# Nanobody mutations against a putative pterin-4-alpha-carbinolamine dehydratase

The target, a putative pterin-4-alpha-carbinolamine dehydratase from Rhodobacterales: MSDILSDEARHLLLEPLLKNGWALAEGRDALVKTYKFDSFVDAFGWMTRVAMWAEKWDHHPAWRNVYKTVEVELWSHDLGGLCAQDAKLARKMDSLICQSC

The starting nanobody binder, numbered sequentially along its chain: QVQLVEYGGGSVQAGGYLRLSCVASGSLSIIDVIGWYRQAPGKERELVASILDNGGTVYADSVKGRFTISRDNAKNTVYLQMNSLKPEDTAVYYCAAILKSNLDAVYWGQGTQVTVSS

Predicted structure:
Amino acid sequence: MSDILSDEARHLLLEPLLKNGWALAEGRDALVKTYKFDSFVDAFGWMTRVAMWAEKWDHHPAWRNVYKTVEVELWSHDLGGLCAQDAKLARKMDSLICQSC
Amino acid sequence: QVQLVEYGGGSVQAGGYLRLSCVASGSLSIIDVIGWYRQAPGKERELVASILDNGGTVYADSVKGRFTISRDNAKNTVYLQMNSLKPEDTAVYYCAAILKSNLDAVYWGQGTQVTVSS
């Protein structure tokens, strides 16, 4: 289990995510992003691919899916905030969106 | 473990340019993200620019359009090209990296002074 991100690590790990549509939750040390897909099957397929990595890394997102939309929140409940594994999963989520369809 | 050494600092007049280099003691392939911070006297250290393993870059708003970060994997070096320098760019510039093997640890260089006079 990683520690809460240090101030220096936050800048290096989080800034690229913030540039790519992630945001810090207001009033909480958590990352949030909403993904919109062309279809429900695309959304669910993407969630399935993410789930494989989440299980491999034993680090699971808080998320909800309504039709073509998936809302994601990442933070470490044990720590009460963001750790490096949250940033790692966030980058994997972005990478699993089709990059060269 | 990685050691980082900065080069290229110095004094220049406003409107001038400098190029900083950060040389890593090993291959850049072990680095998850590497970038530049700066700290002016009496101010907090701030991120200036960073570059990810996949080539993605991030810039602070205050330097966007004036500074460019790049990397040369063959030389294990990351560059910061600083153009249109302003007196408010005066600071000690530090290279910082996070390794793929341990994302919780930040490795720092010793820093190099950049001074921009009007």

No measurements entered this account; every structure and outcome was computed.

## Round 1: leucine in place of Ser50, glutamate in place of Thr57, tyrosine in place of Val106

Set against the starting design, this variant was predicted to bind less well. In the binder's CDR2, Ser50 had only grazed target Leu12 and Thr57 had no stable partner, while Val106 in CDR3 had rested on target Glu8 and Ala9. The variant could not be placed reliably. Larger side chains may have crowded the target's helix, but no single mutation could be blamed, and the starting design remained the running best.

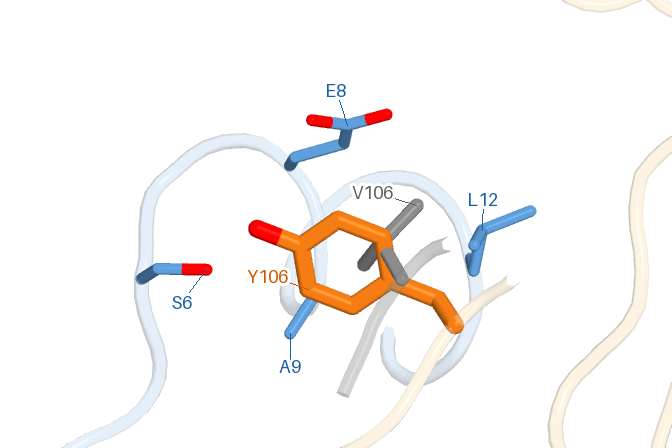
Tyrosine in place of Val106 near target Glu8, Ala9 and Leu12, with the old side chain gray, the new one orange and target residues blue. Dashes in these pictures mark polar contacts in a single prediction; the text counts only contacts that most of the models share.

## Round 2: alanine in place of Asp32, tryptophan in place of Asp104

With these mutations, the binder was predicted to hold the target far more loosely. Asp32 in CDR1 had formed a salt bridge with target Arg91, and Asp104 in CDR3 a hydrogen bond with target Ser2. No dependable model of the complex emerged. Losing both polar links was a plausible cause, and the pair was discarded.

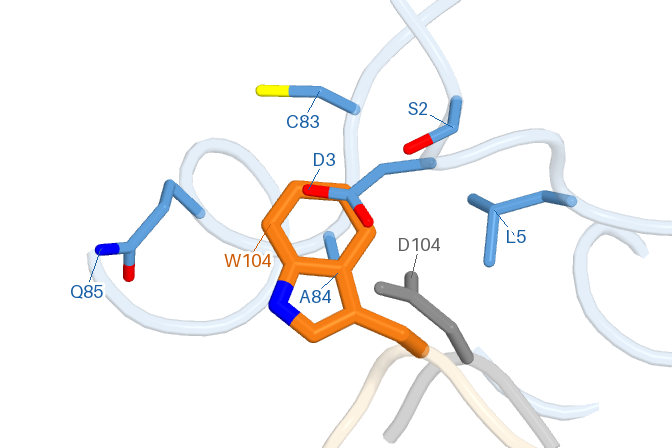
Tryptophan in place of Asp104, near target Ser2, Asp3 and Ala84.

## Round 3: isoleucine in place of Val106

The prediction for the Ile106 variant was essentially no change from the running best. Valine had touched target Glu8 and Ala9; isoleucine touched only Glu8, which the binder's framework Tyr37 now also leaned on. The extra carbon apparently just redistributed contacts, and valine stayed.

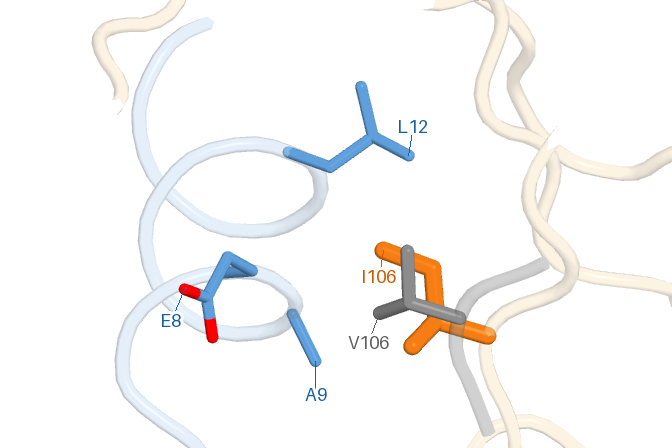
Isoleucine in place of Val106, with target Glu8, Ala9 and Leu12.

## Round 4: isoleucine in place of Val58, glycine in place of Ile98

For this variant, predicted binding deteriorated. Val58 in CDR2 had lain against target Glu15, Pro16 and Lys19, and Ile98 in CDR3 against target Ala9, Leu12 and Leu13. The variant's position on the target was uncertain. Glycine may have left a hydrophobic patch uncovered, though its effect was not isolated. Neither mutation was kept.

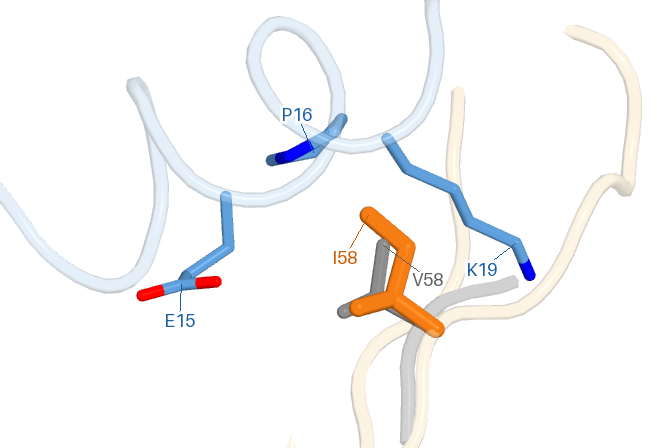
Isoleucine in place of Val58, laid onto the earlier design's pose, with target Glu15, Pro16 and Lys19.

## Round 5: isoleucine in place of Leu52, tryptophan in place of Leu103

Compared with the running best, this variant's computed binding was superior. Ile52 in CDR2 met target Pro16, as leucine had. In CDR3, Leu103 had reached target Ala84 and Lys88; tryptophan kept both and added Leu13, Ala87 and Arg91. A broad indole ring can cover small nonpolar residues and the aliphatic stems of lysine and arginine. That offered an explanation, but the gain belonged to the pair, and both were carried forward.

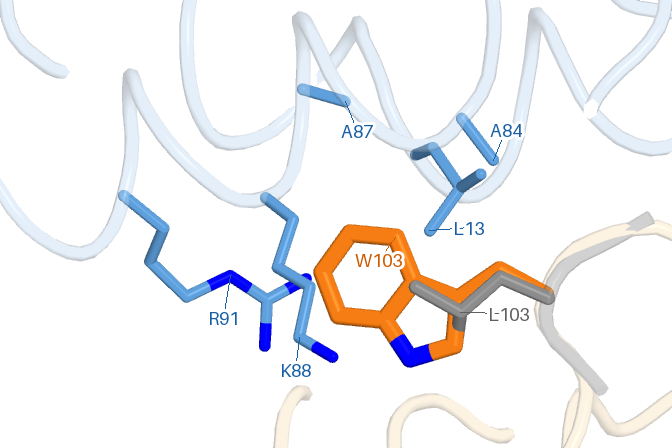
Tryptophan in place of Leu103, with target Leu13, Ala84, Ala87, Lys88 and Arg91.

## Round 6: glutamate in place of Ile52, tyrosine in place of Ile98

Once these mutations were made, the binder was expected to bind far more weakly. The isoleucines had covered target Pro16 and the patch of Ala9, Leu12 and Leu13, and the variant found no convincing placement. A charge beside proline or a bulky ring on that patch could each have interfered. Both isoleucines stayed.

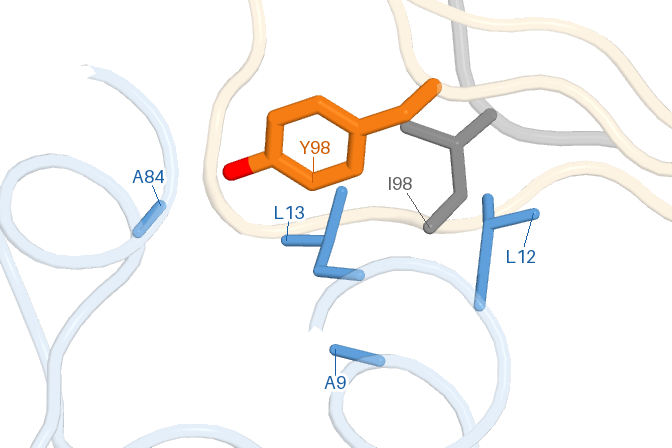
Tyrosine in place of Ile98, near target Ala9, Leu12 and Leu13.

## Round 7: isoleucine in place of Val58

The Ile58 variant was a predicted regression from the running best. Valine had been touching target Glu15 and Pro16. Isoleucine also reached Lys19, but the binder's Ile52 lost Pro16. In this setting the longer side chain may have gained contact at its neighbor's expense, and it was not adopted.

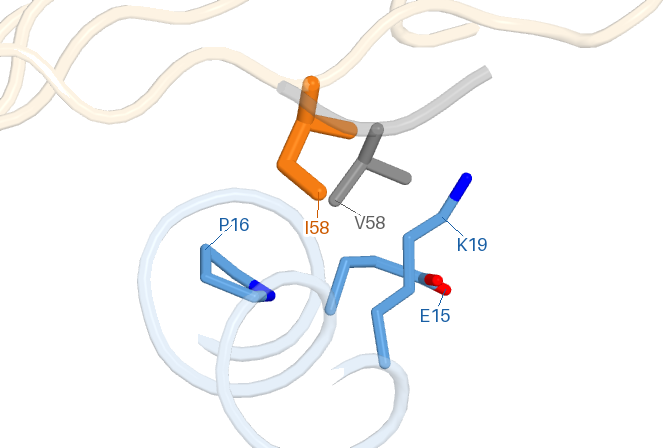
Isoleucine in place of Val58, with target Glu15, Pro16 and Lys19.

## Round 8: glycine in place of Ser50

For the Gly50 variant, modelled binding fell sharply. Ser50 had merely brushed target Leu12, yet without it no reliable complex was obtained. So faint a contact did not explain the loss; glycine's flexibility may have unsettled the strand supporting CDR2. Serine stayed.

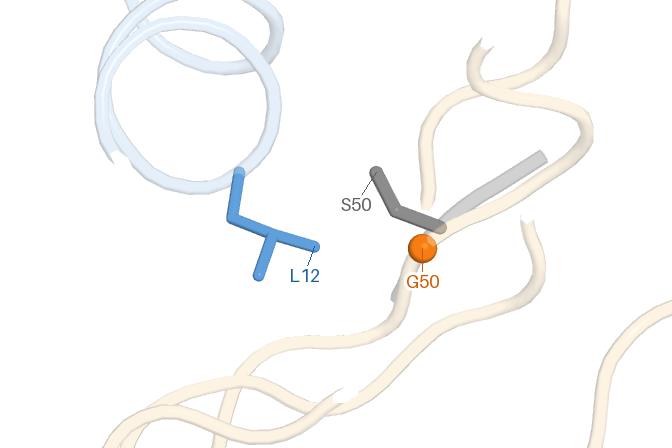
Glycine in place of Ser50, near target Leu12.

## Round 9: threonine in place of Asp32

Set against the running best, the Thr32 variant was predicted to bind far better. Aspartate's salt bridge with target Arg91 gave way to hydrogen bonds from threonine's backbone and side chain, while the binder's Asp53 in CDR2 took up a salt bridge with the same arginine. A neutral hydroxyl apparently let Arg91 be held from both loops without losing its charge partner. This mutation, tested alone, was carried forward.

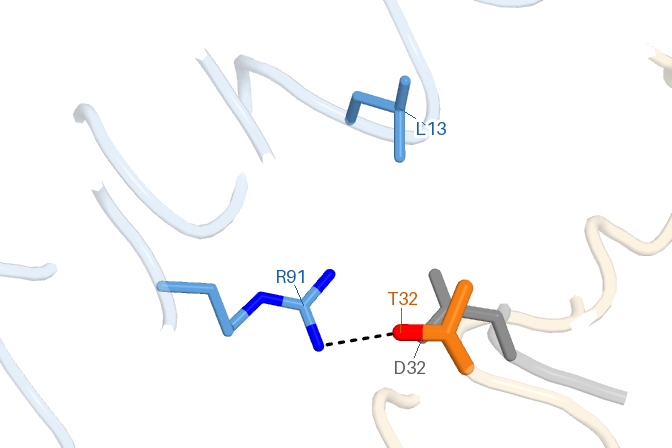
Threonine in place of Asp32, with target Leu13 and Arg91.

## Round 10: leucine in place of Ile52, phenylalanine in place of Asp104

With these mutations, the binder was computed to bind far more loosely. Leu52 kept isoleucine's contacts with target Pro16 and Arg91. Asp104 had by now only skimmed target Ser2, Asp3 and Ala84, and phenylalanine skimmed Met1 and Ala84. The binder's Trp103 regained target Ala84. These small shifts did not account for so large a drop, and the pair was dropped.

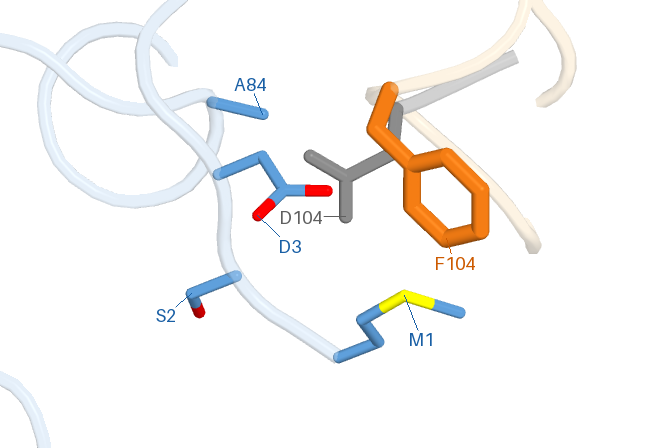
Phenylalanine in place of Asp104, with target Met1, Ser2, Asp3 and Ala84.

## Round 11: leucine in place of Ser50, glutamate in place of Asp53, leucine in place of Ile98

The prediction here was a large regression from the running best. Leu50 pressed on target Leu12, Glu53 preserved the salt bridge to target Arg91, and Leu98 kept isoleucine's partners. Elsewhere, however, the binder's Tyr37 lost its hydrogen bond to the target's Glu8 backbone, Leu47 left target His11, and Ile52 left Arg91. The altered shapes may have shifted the whole binder. None was kept.

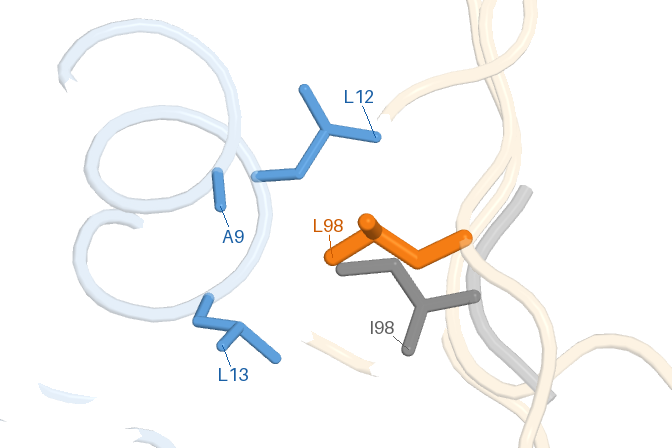
Leucine in place of Ile98, with target Ala9, Leu12 and Leu13.

## Round 12: glutamate in place of Ile52, aspartate in place of Val58, histidine in place of Trp103

For this variant, predicted binding deteriorated severely. The original side chains had covered target Pro16, Glu15 and the surface around Ala87 and Arg91; their replacements yielded no trustworthy complex. Nonpolar coverage was probably lost, and Asp58 may have repelled target Glu15. The running best stood.

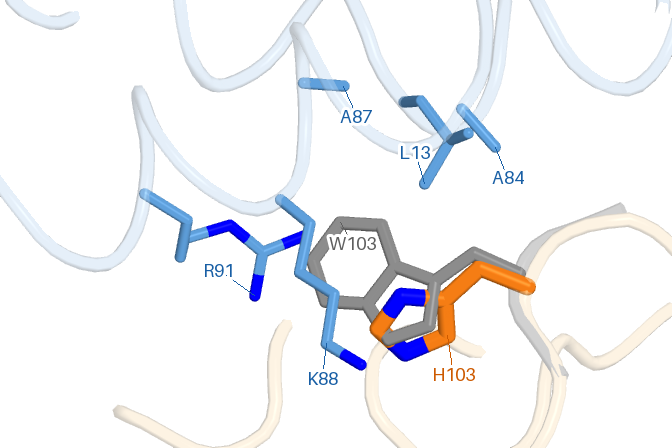
Histidine in place of Trp103, laid onto the earlier design's pose, with target Leu13, Ala87, Lys88 and Arg91.

## Round 13: tyrosine in place of Ile52, leucine in place of Ile98, aspartate in place of Trp103

Beside the running best, this variant's expected binding was far inferior. All three positions had packed against the target, around Pro16, Leu13 and Arg91, and the variant could not be positioned with confidence. Aspartate might seem suited to target Lys88 and Arg91, but it lacks tryptophan's broad surface. The causes could not be separated, and all three mutations were discarded.

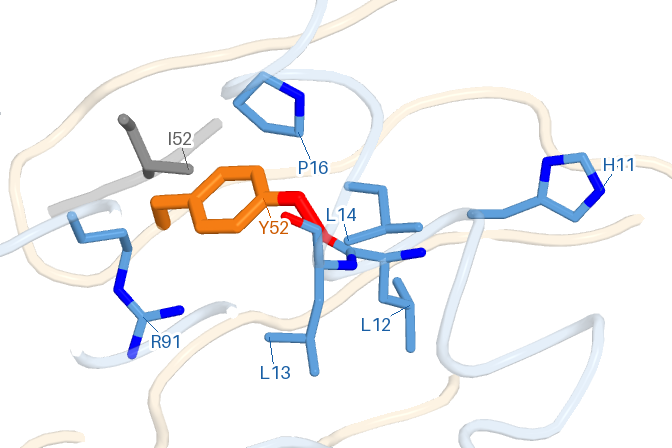
Tyrosine in place of Ile52, near target Leu12, Pro16 and Arg91.

## Round 14: arginine in place of Ala96

Once arginine was introduced, the binder was predicted to bind far less tightly. Ala96, at the base of CDR3, had lightly touched target Leu12, and the variant gave no credible arrangement. A long, charged side chain was probably hard to bury against that leucine. Alanine stayed.

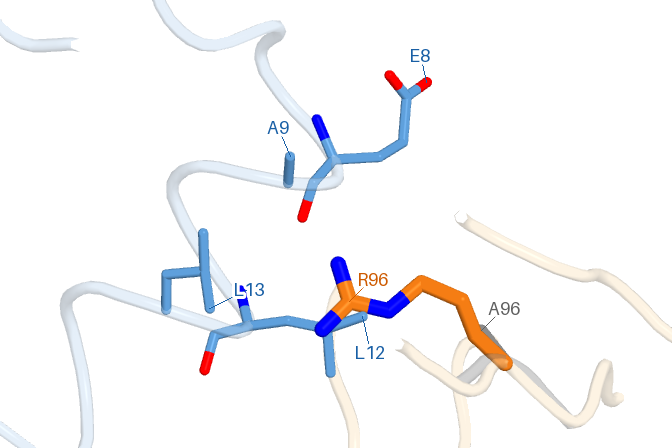
Arginine in place of Ala96, laid onto the earlier design's pose, with target Glu8, Ala9, Leu12 and Leu13.

## Round 15: tyrosine in place of Thr32, tyrosine in place of Thr57

The double tyrosine variant was a steep computed decline from the running best. Tyr32 traded hydrogen bonds with target Arg91 for packing against Leu13 and Arg91. Tyr57 lost threonine's backbone hydrogen bond to target Lys19, and the binder's Ile52 left Arg91. New contacts from the binder's Tyr37 to target His11 and from Asp104 to target Ser2 apparently did not compensate. Both threonines stayed.

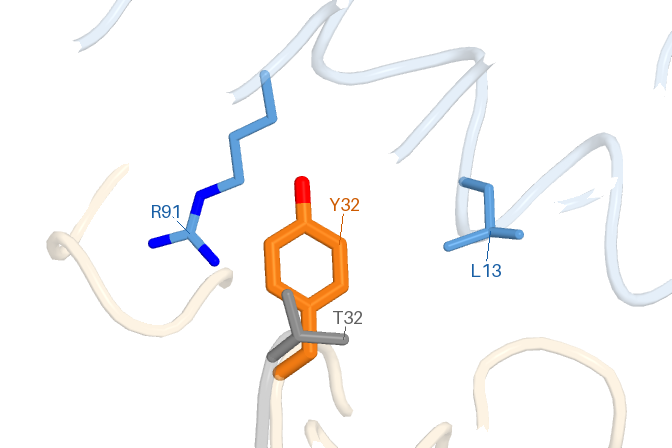
Tyrosine in place of Thr32, with target Leu13 and Arg91.

## Round 16: isoleucine in place of Val58, leucine in place of Ala96, isoleucine in place of Val106

For this variant, predicted binding improved. Ile58 added target Lys19, Leu96 settled on target Leu12, which alanine had only grazed, and Ile106 extended from target Ala9 to Glu8 and Leu12. The binder's Asp104 gained packing with target Ser2, although Tyr37 lost Leu12 and its Glu8 hydrogen bond, and Ile98 lost Ala9.

On earlier backgrounds, Ile58 alone had scored worse and Ile106 alone about the same. Fuller enclosure of target Leu12 was a plausible explanation here, but Leu96 was never tested alone. All three were carried forward.

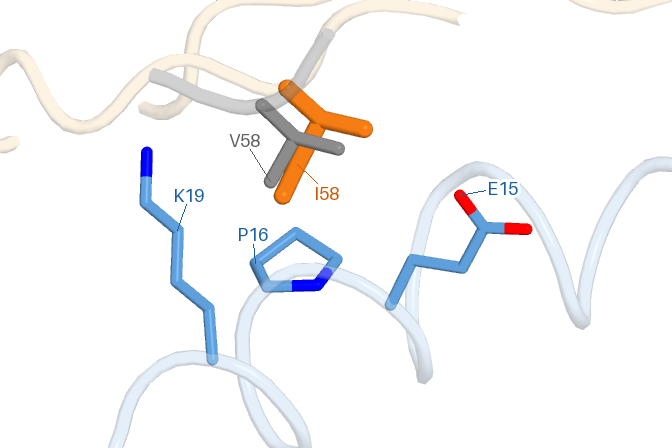
Isoleucine in place of Val58, with target Glu15, Pro16 and Lys19.

## Round 17: lysine in place of Ile58

Set against the running best, the Lys58 variant was predicted to bind far worse. Lysine formed a salt bridge with target Glu15, but gave up packing on Pro16 and Lys19 and brought its positive charge close to Lys19. Repulsion and lost packing probably outweighed the new ion pair, so isoleucine stayed.

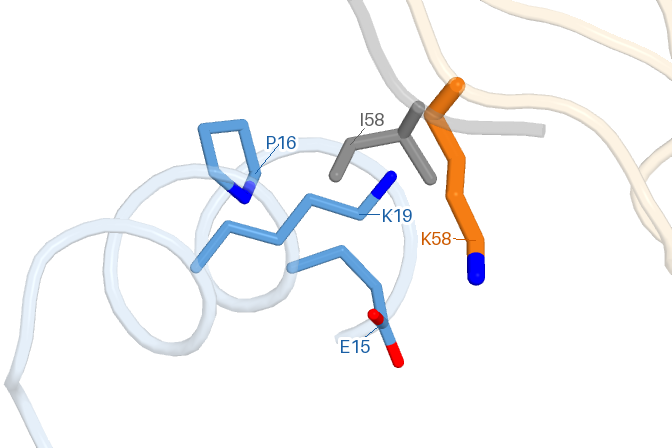
Lysine in place of Ile58, with target Glu15, Pro16 and Lys19.

## The final design

The overall best came from round 16: QVQLVEYGGGSVQAGGYLRLSCVASGSLSIITVIGWYRQAPGKERELVASIIDNGGTIYADSVKGRFTISRDNAKNTVYLQMNSLKPEDTAVYYCLAILKSNWDAIYWGQGTQVTVSS

It differed from the start at Thr32, Ile52, Ile58, Leu96, Trp103 and Ile106. Its interface was modelled with confidence, and its predicted binding was far better than the starting design's.

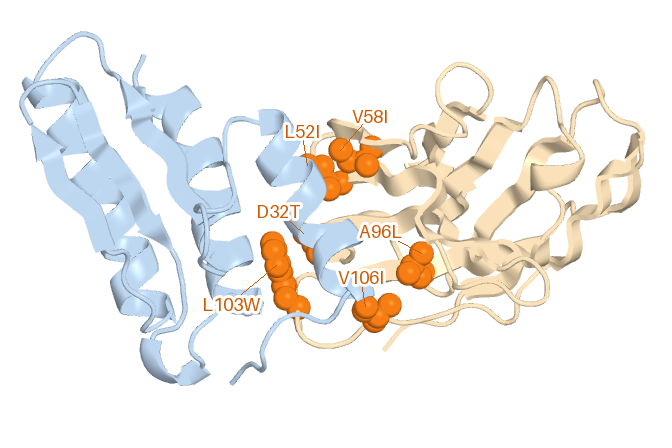
The whole final complex, with the target pale blue, the binder pale orange and side chains that differ from the start as orange spheres.

## What the target wants from a binder

The predictions favored aliphatic side chains along the target helix from Glu8 to Lys19. The binder's Val33, Leu96, Ile98 and Ile106 surrounded target Leu12, while Ile52 and Ile58 covered target Pro16, though Ile58 was favored only in combination. Framework Tyr37, Leu47 and Trp108 met target Glu8 and His11.

Around target Arg91, the predictions favored a small hydrogen-bonding threonine at binder position 32, an aspartate at 53 and a broad aromatic ring at 103, with Thr32 the best-supported single gain. At the edges, the binder's Thr57 and Asp104 made hydrogen bonds with target Lys19 and Ser2.

The predictions disfavored glycine at binder position 50, arginine at 96 and lysine at 58. Acids at 52, 58 or 103, aromatic rings at 32, 52, 57, 98, 104 or 106, leucine at 50, and leucine or glycine at 98 also appeared only in poorer variants, but always alongside other mutations, so those warnings were less certain.